# A nanobody against an Enterococcus transcription antitermination factor

The target was a transcription antitermination factor from Enterococcus: MLEDLVIGKKYEVKTKDFQRPFVGEIKEIFEDYVLVEVEHCELIDQEKFKDKAIVKAQQYDIKGPVDEKYFFS

The starting nanobody, numbered sequentially rather than by an antibody scheme: QVQLVESGGGLVQPGGSLRLSCAASGFPISTADFGWYRQAPGKQRELVARFLSDGSTTYADSVKGRFTISGDNAKNTVYLQMNSLKPEDTAVYYCNAERPVRPGSTLLDYYWGQGTQVTVSS

Structure prediction before any mutation:
């Protein structure tokens, strides 16, 4: 579980409203949760939103940082 | 349709008071979490105070005891009462609202006001 979250950094995130893990960027860090902007998600989840999606996530929803050097899209 | 309209900013002397208003339209304020943020030139935006839908409040350490956030459901407005103002409180103040797209959702509608300038100078 990642405890040193950084605003502007990208992470793999899984929340209950999404079928699959997604790549999200931390936008805000609050005492009890973080706001994550969805940067990339699988097609099955893309129909949940029109433009940009802001997701309320707990620290336990953050699965780990995304190393863009190894990202395969 | 959804709009946050801030007002109450201005020029005030140190030690003075101002009350900022964030009038919401398009949703009841009781359904959202609100925050006042501020940004001074050349600095990062910082959270000043939060007013959550459950009625709880939080404050940045730099404003505790001087600022009070509150809501008036009848006027659908969130307020920031700023007392004992200091030059370091000078900034543009922004109202923000976070509202679930539907009850229980982690997907949020996320709104900002236009900002209102507060200047504390002798």
């Amino acid at each position: 579980m990642l405890e040193d979250l950084v605003i502007g950094k990208k992470y793999e995130v899984k929340t209950k409203d999404f079928q699959r893990p997604f790549v999200g960027e931390i936008k805000e860090i609050f005492e009890d949760y973080v706001l994550v902007e969805v940067e990339h998600c699988e097609l099955i989840d893309q129909e949940k939103f029109k433009d940009k999606a802001i997701v309320k996530a707990q620290q336990y929803d953050i699965k780990g940082p995304v190393d863009e050097k190894y990202f395969f899209s | 349709q959804v709009q946050l309209v801030e007002s109450g900013g201005g020029l005030v002397q140190p030690g003075g008071s101002l009350r900022l208003s964030c009038a919401a339209s398009g949703f009841p304020i009781s359904t959202a979490d609100f925050g006042w943020y501020r940004q001074a030139p050349g600095k990062q935006r910082e959270l000043v105070a939060r007013f959550l839908s459950d009625g709880s409040t939080t404050y940045a350490d730099s404003v505790k005891g001087r600022f009070t956030i509150s809501g008036d459901n009848a006027k659908n407005t969130v307020y920031l009462q700023m007392n004992s103002l200091k030059p370091e409180d000078t900034a543009v103040y922004y109202c923000n609202a976070e509202r679930p797209v539907r009850p229980g959702s982690t997907l949020l509608d996320y709104y900002w006001g236009q900002g209102t300038q507060v200047t504390v100078s002798s």

All structures were predicted, and each mutation's effect was inferred from the modelled interface, not measured.

## The CDR3 loop and target Asp17

The first step paired G104D with S105G in the binder's CDR3 loop. Gly104 had no consistent partner, while Ser105 hydrogen-bonded to target Asp17. The pair was computed to be strongly unfavorable, and no reliable binding arrangement emerged. Removing a hydroxyl while adding negative charge near Asp17 may have traded attraction for repulsion. The starting design remained the template, the best design so far and the base for further mutations.

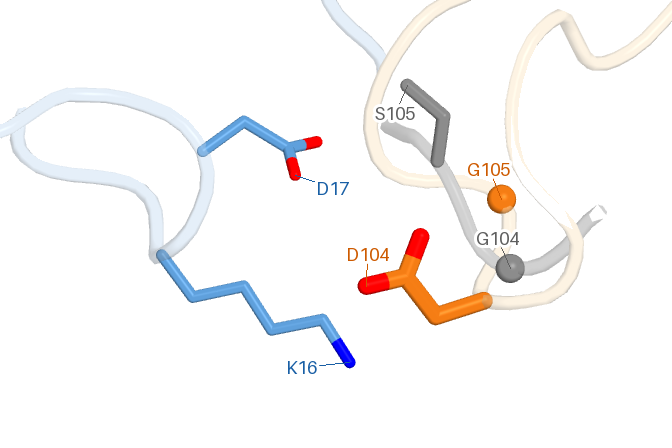
G104D and S105G overlaid on the template pose, with old side chains gray, new ones orange, and target Lys16 and Asp17 blue. Throughout, dashed lines are the polar contacts of just the one model drawn; a bond that most other predictions lack is treated as absent in the text.

Next came D33G, S105N and T106I. Binder Asp33, in CDR1, grazed target Tyr33. Ser105 and Thr106 both hydrogen-bonded to target Asp17, and Thr106 also paired backbones with target Lys56. This variant underperformed badly in silico and could not be placed with confidence. Isoleucine lacks threonine's hydroxyl, which may matter in such polar surroundings.

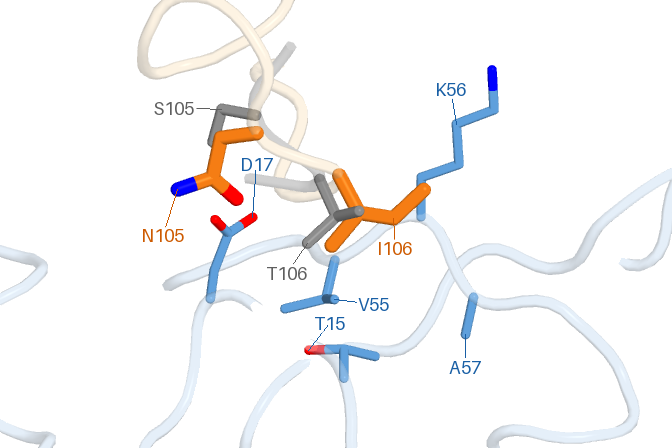
T106I and S105N overlaid on the template pose, near target Thr15, Asp17 and Lys56.

## Around target Tyr33 and Phe18

E98W and Y110W put two tryptophans into CDR3. Glu98 had hydrogen-bonded to target Tyr33 and touched Leu35, while Tyr110 lay against target Leu35 and Ile54. The change was predicted to be damaging. The resulting pose was uncertain, but two bulky indole rings may have crowded the same patch.

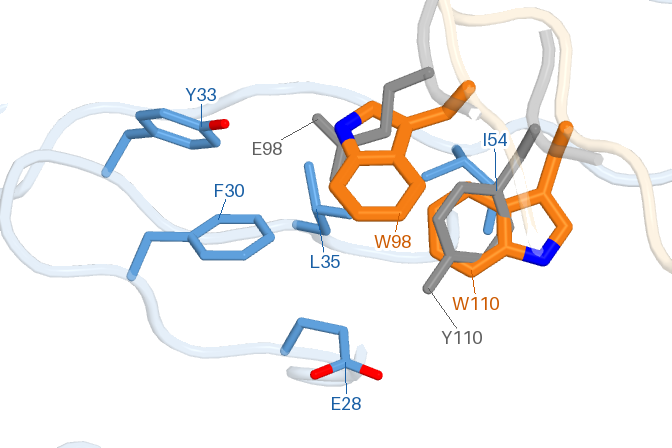
E98W and Y110W beside target Phe30, Tyr33, Leu35 and Ile54.

The following step combined R50H, L107I and L108M. Arg50, in CDR2, rested on target Phe30 and hydrogen-bonded to Tyr33. Leu107 touched target Phe18, and Leu108 met target Ile54 through both backbone and side chain. The trio was computed to be highly unfavorable, with no dependable pose. Both leucine replacements stayed hydrophobic, so their altered shapes or histidine's shorter reach could have been responsible.

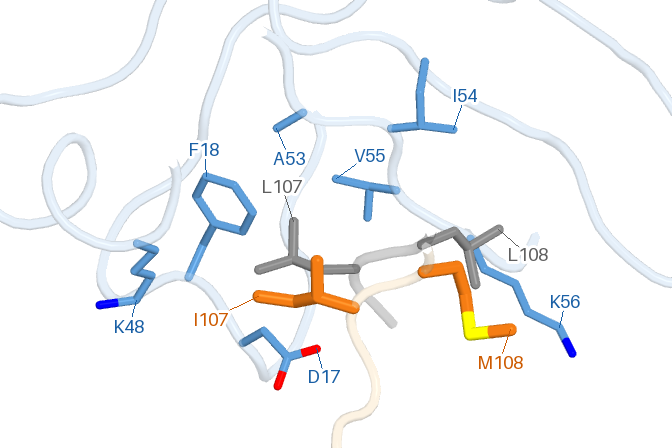
L107I and L108M overlaid on the template pose, near target Phe18, Ile54 and Val55.

R50G and L107N revisited the arginine beside target Phe30 and Tyr33 and the leucine on target Phe18. The prediction was of severe damage, and the binder's placement became unclear. Glycine removes a side chain entirely and asparagine makes an oily one polar, so two contact points were probably weakened together.

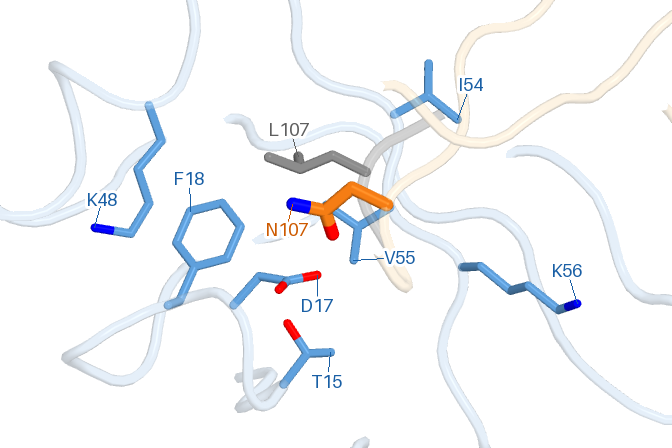
L107N overlaid on the template pose, among target Asp17, Phe18 and Val55.

Another step introduced R102D, T106Y and Y110F. Arg102 had only brushed target Asp17, Thr106 had bonded to target Asp17 and Lys56, and Tyr110 had covered target Leu35 and Ile54. The variant fell far short of the template in silico and gave no trustworthy complex. An added acid near Asp17, or a large ring in threonine's place, might explain the loss.

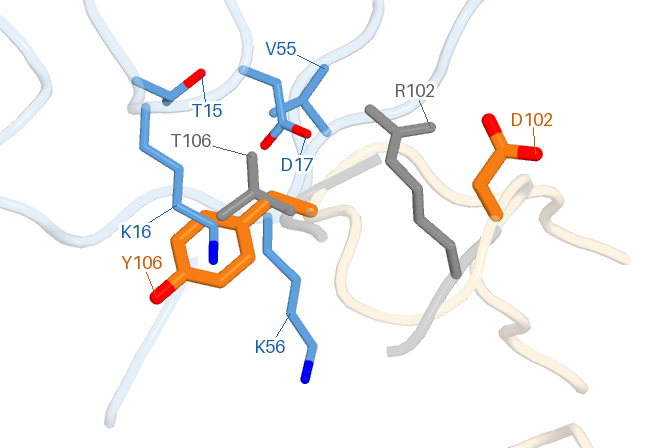
T106Y and R102D near target Lys16, Asp17 and Lys56.

## Along the target's Ile54 strand

D33N and L108V altered the aspartate that skimmed target Tyr33 and the leucine that ran alongside target Ile54. This pair was predicted to be advantageous and became the new template.

Asn33 still made only glancing contact, and Val108 kept both the packing and the backbone hydrogen bond with Ile54. The gains appeared elsewhere: Glu98 settled against target Tyr33, Gly104's backbone bonded to target Lys16, and Thr106 leaned on that same lysine. Valine branches close to the backbone and favors extended strands, so it may have steadied the loop, although its effect could not be separated from removing the charge at position 33.

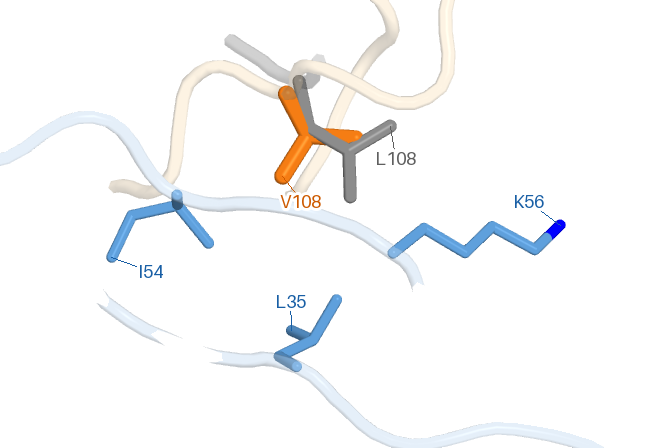
L108V beside target Leu35, Ile54 and Lys56.

On this template, N33Y and L107M replaced the asparagine at the edge of target Tyr33 and the leucine that now touched target Phe18 and Phe49. They were computed to be very unfavorable, leaving the pose unresolved. The new tyrosine may have been too bulky, or flexible methionine may have held the aromatic patch less firmly.

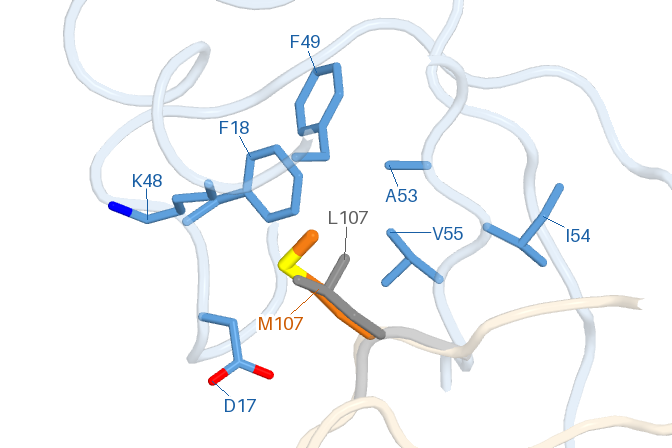
L107M near target Phe18, Phe49 and Val55.

T106Y and V108T changed the two residues whose backbones bonded to target Lys56 and Ile54. The design underperformed by a wide computed margin, without a credible docking arrangement. Threonine resembles valine in shape but would bring a hydroxyl to a hydrophobic contact, while tyrosine may have been unable to reproduce Thr106's close bond to target Asp17.

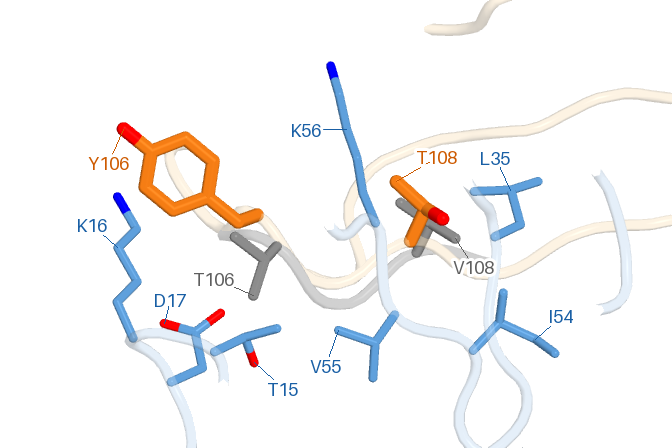
T106Y and V108T overlaid on the template pose, near target Asp17, Ile54 and Lys56.

Then came N33G, L107R and Y110H. Asn33 had lightly touched target Tyr33, Leu107 had met target Phe18 and Phe49, and Tyr110 had rested on target Leu35 and Ile54. The set was predicted to be severely damaging, and its contacts could not be read reliably. Charged arginine and polar histidine were plausibly poor partners for these nonpolar surfaces.

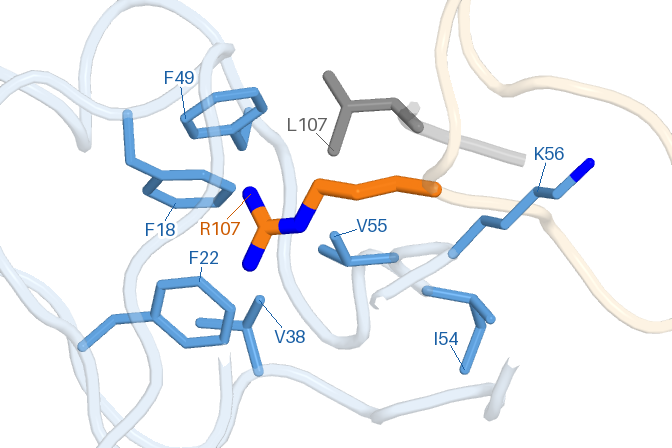
L107R overlaid on the template pose, among target Phe18, Phe22, Val38 and Phe49.

R50Q and L107T exchanged the arginine contacting target Phe30 and Tyr33 and the leucine contacting target Phe18 and Phe49. Together they were computed to be strongly unfavorable, with no convincing pose. Both replacements are shorter and polar, and probably offered the aromatic rings less surface.

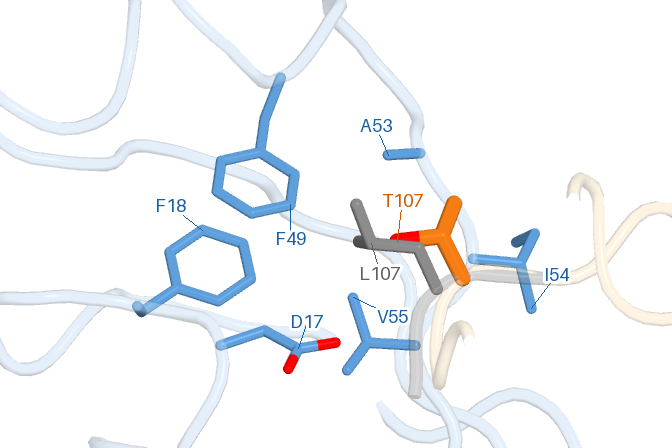
L107T beside target Phe18, Phe49 and Val55.

## The target's Thr15–Asp17 loop and Tyr33

T106D and Y110L followed. Thr106 had touched target Lys16 and hydrogen-bonded to Asp17 and Lys56, while Tyr110 lay across target Leu35 and Ile54. The variant outperformed the template in silico, and both mutations were carried forward.

Asp106 kept the backbone bonds to Asp17 and Lys56, added hydrogen bonds to target Thr15 and the backbones of Lys16 and Asp17, and pressed against target Asp17 and Val55. A carboxylate can accept several bonds from a loop's backbone NH groups, which may have outweighed the like charge on Asp17. Leu110 retained both of tyrosine's partners, though Leu107 lost touch with target Phe49. Neither mutation was tested alone.

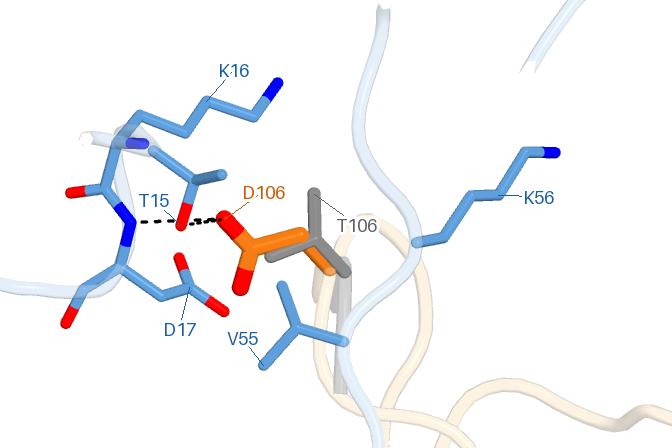
T106D with target Thr15, Lys16, Asp17, Val55 and Lys56.

R50F and E98L swapped out two side chains that hydrogen-bonded to target Tyr33, with Arg50 also lying on target Phe30. Heavy damage was predicted, and the complex lacked a well-defined geometry. Neither new side chain can form those bonds, suggesting that hydrophobic bulk was no substitute for polar partners here.

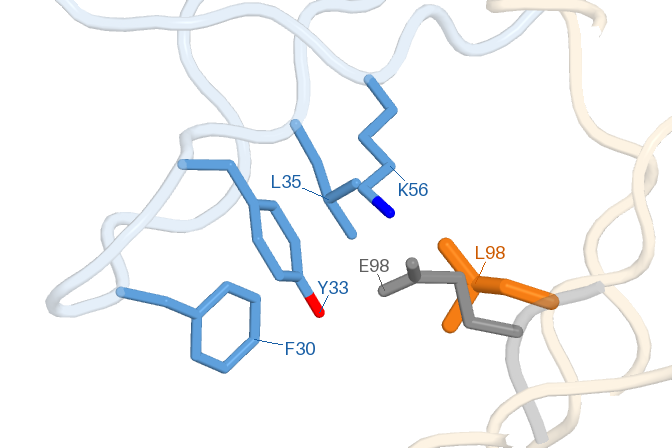
E98L near target Phe30, Tyr33 and Leu35.

E98D shortened the acid bonded to target Tyr33, while D106T restored threonine where aspartate had engaged target Thr15, Lys16 and Asp17. The combination was computed to be highly unfavorable. Asp98 still bonded to Tyr33 and also touched target Leu35, but Thr106 lacked the bonds to Thr15 and the loop backbone. Leu107 regained target Phe49, while Leu110 lost target Ile54. The thinner hydrogen-bond network was a plausible cause, though E98D may have contributed.

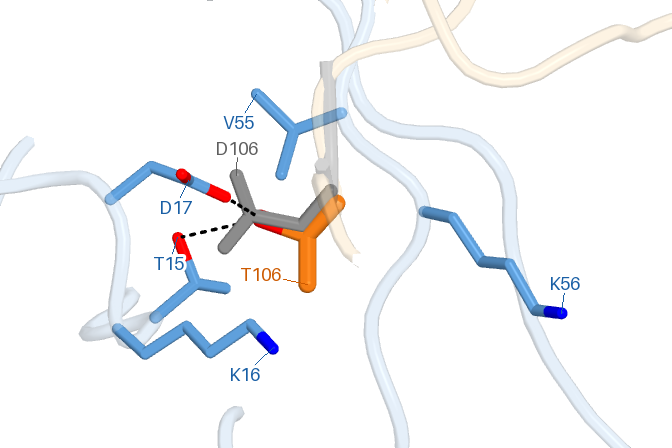
D106T beside target Thr15, Lys16 and Asp17.

N33Y, R50M and S105N each changed a hydrogen-bonding residue. By now Asn33 had joined Arg50 in bonding to target Tyr33, and Ser105 still bonded to target Asp17. In silico the variant underperformed sharply, and its position on the target was doubtful. Disturbing three polar contacts at once may have been too costly.

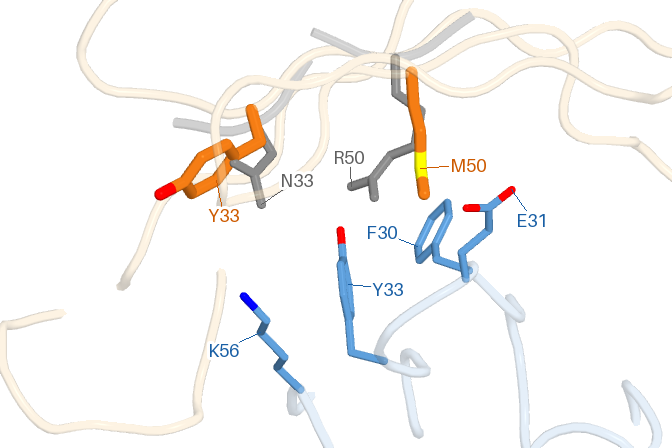
R50M and N33Y near target Phe30, Glu31 and Tyr33.

## The target's Phe18 and Phe49 patch

R50A, G104S and L107I were tried together. Arg50 had contacted target Phe30 and Tyr33, Gly104 had just reached target Lys16, and Leu107 had sat on target Phe18. The step was predicted to be very damaging.

Ala50 kept contact with Phe30 but lost the Tyr33 bond, Ser104's backbone bonded to Lys16, and Ile107 touched target Asp17 and Phe18. Binder Leu52 picked up target Tyr33 as Leu110 let go of target Leu35. These mixed changes did not clearly explain so large a drop, although losing arginine was a candidate.

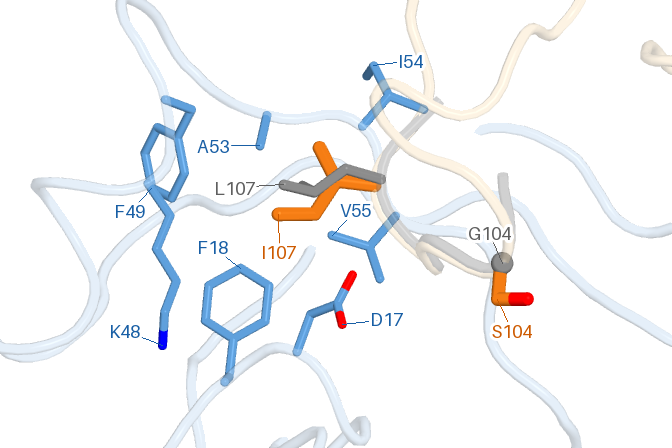
L107I and G104S with target Asp17, Phe18 and Phe49.

L107V and V108S put smaller residues at the contacts with target Phe18 and Ile54. The result was computed to be unfavorable. Val107 touched target Phe49 instead of Phe18, and Ser108 kept the backbone bond to Ile54 without the packing. A new salt bridge from binder Asp109 to target Lys50 apparently did not make up for the reduced hydrophobic contact.

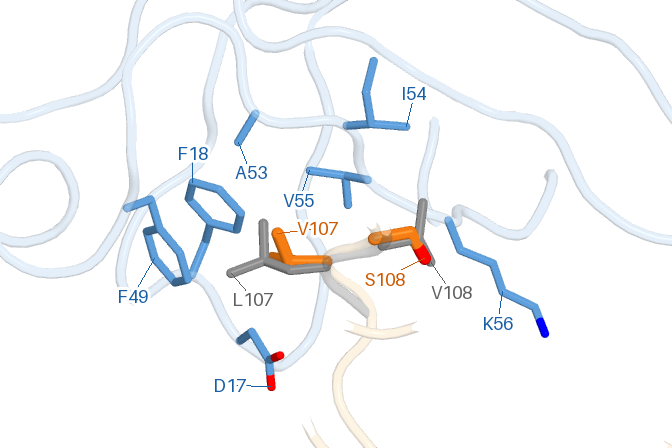
L107V and V108S beside target Phe18, Phe49 and Ile54.

E98H, P100L and L107F made three changes in CDR3. Glu98 had bonded to and leaned on target Tyr33, Pro100 had no lasting contact, and Leu107 touched only target Phe18. The trio was predicted to be advantageous and was kept.

Phe107 reached target Phe18, Lys48, Phe49, Ala53 and Val55, suggesting that its broad ring filled a space the aliphatic residues had only partly occupied. Leu100 lay against target Lys56, and His98 preserved the Tyr33 bond while touching target Phe30 and Leu35. Arg50 exchanged its Tyr33 bond for a salt bridge with target Glu28 and a bond to the backbone of target Ile29, perhaps freed by the removal of Glu98's charge. Binder Asn96 also bonded to Glu28, whereas Leu47 lost target Phe30 and Asp106 lost target Val55. The benefit could not be assigned to one mutation.

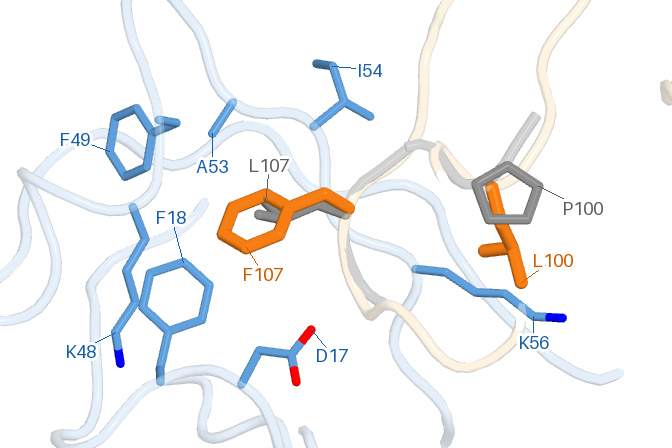
L107F and P100L with target Phe18, Lys48, Phe49, Ala53 and Lys56.

## The whole interface

The best design carried D33N, E98H, P100L, T106D, L107F, L108V and Y110L, and far outperformed the starting nanobody in silico.

Its sequence: QVQLVESGGGLVQPGGSLRLSCAASGFPISTANFGWYRQAPGKQRELVARFLSDGSTTYADSVKGRFTISGDNAKNTVYLQMNSLKPEDTAVYYCNAHRLVRPGSDFVDLYWGQGTQVTVSS

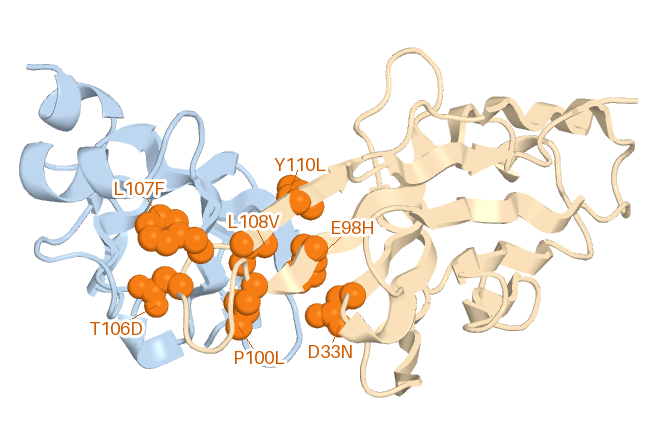
The final complex, with the target pale blue, the binder pale orange and side chains that differ from the start as orange spheres.

The predictions favored a CDR3 whose backbone paired with target Lys56 and Ile54 through binder positions 106 and 108. The preferred side chains were an aspartate at 106 to bond with the target's Thr15–Asp17 loop, a phenylalanine at 107 for the patch around target Phe18 and Phe49, and aliphatic residues at 100, 108 and 110 to cover target Leu35, Ile54 and Lys56.

Around target Glu28, Phe30 and Tyr33, they favored hydrogen bonding alongside packing. Binder Arg50, Tyr37 and Asn96 engaged the glutamate, while Asn33 and His98 bonded to the tyrosine.

Because mutations always came in groups, the cautions are tentative. The predictions went against every design that replaced Arg50 or Ser105, put isoleucine or tyrosine at 106, placed leucine or tryptophan at 98, or brought a polar or charged side chain to 107 or 108.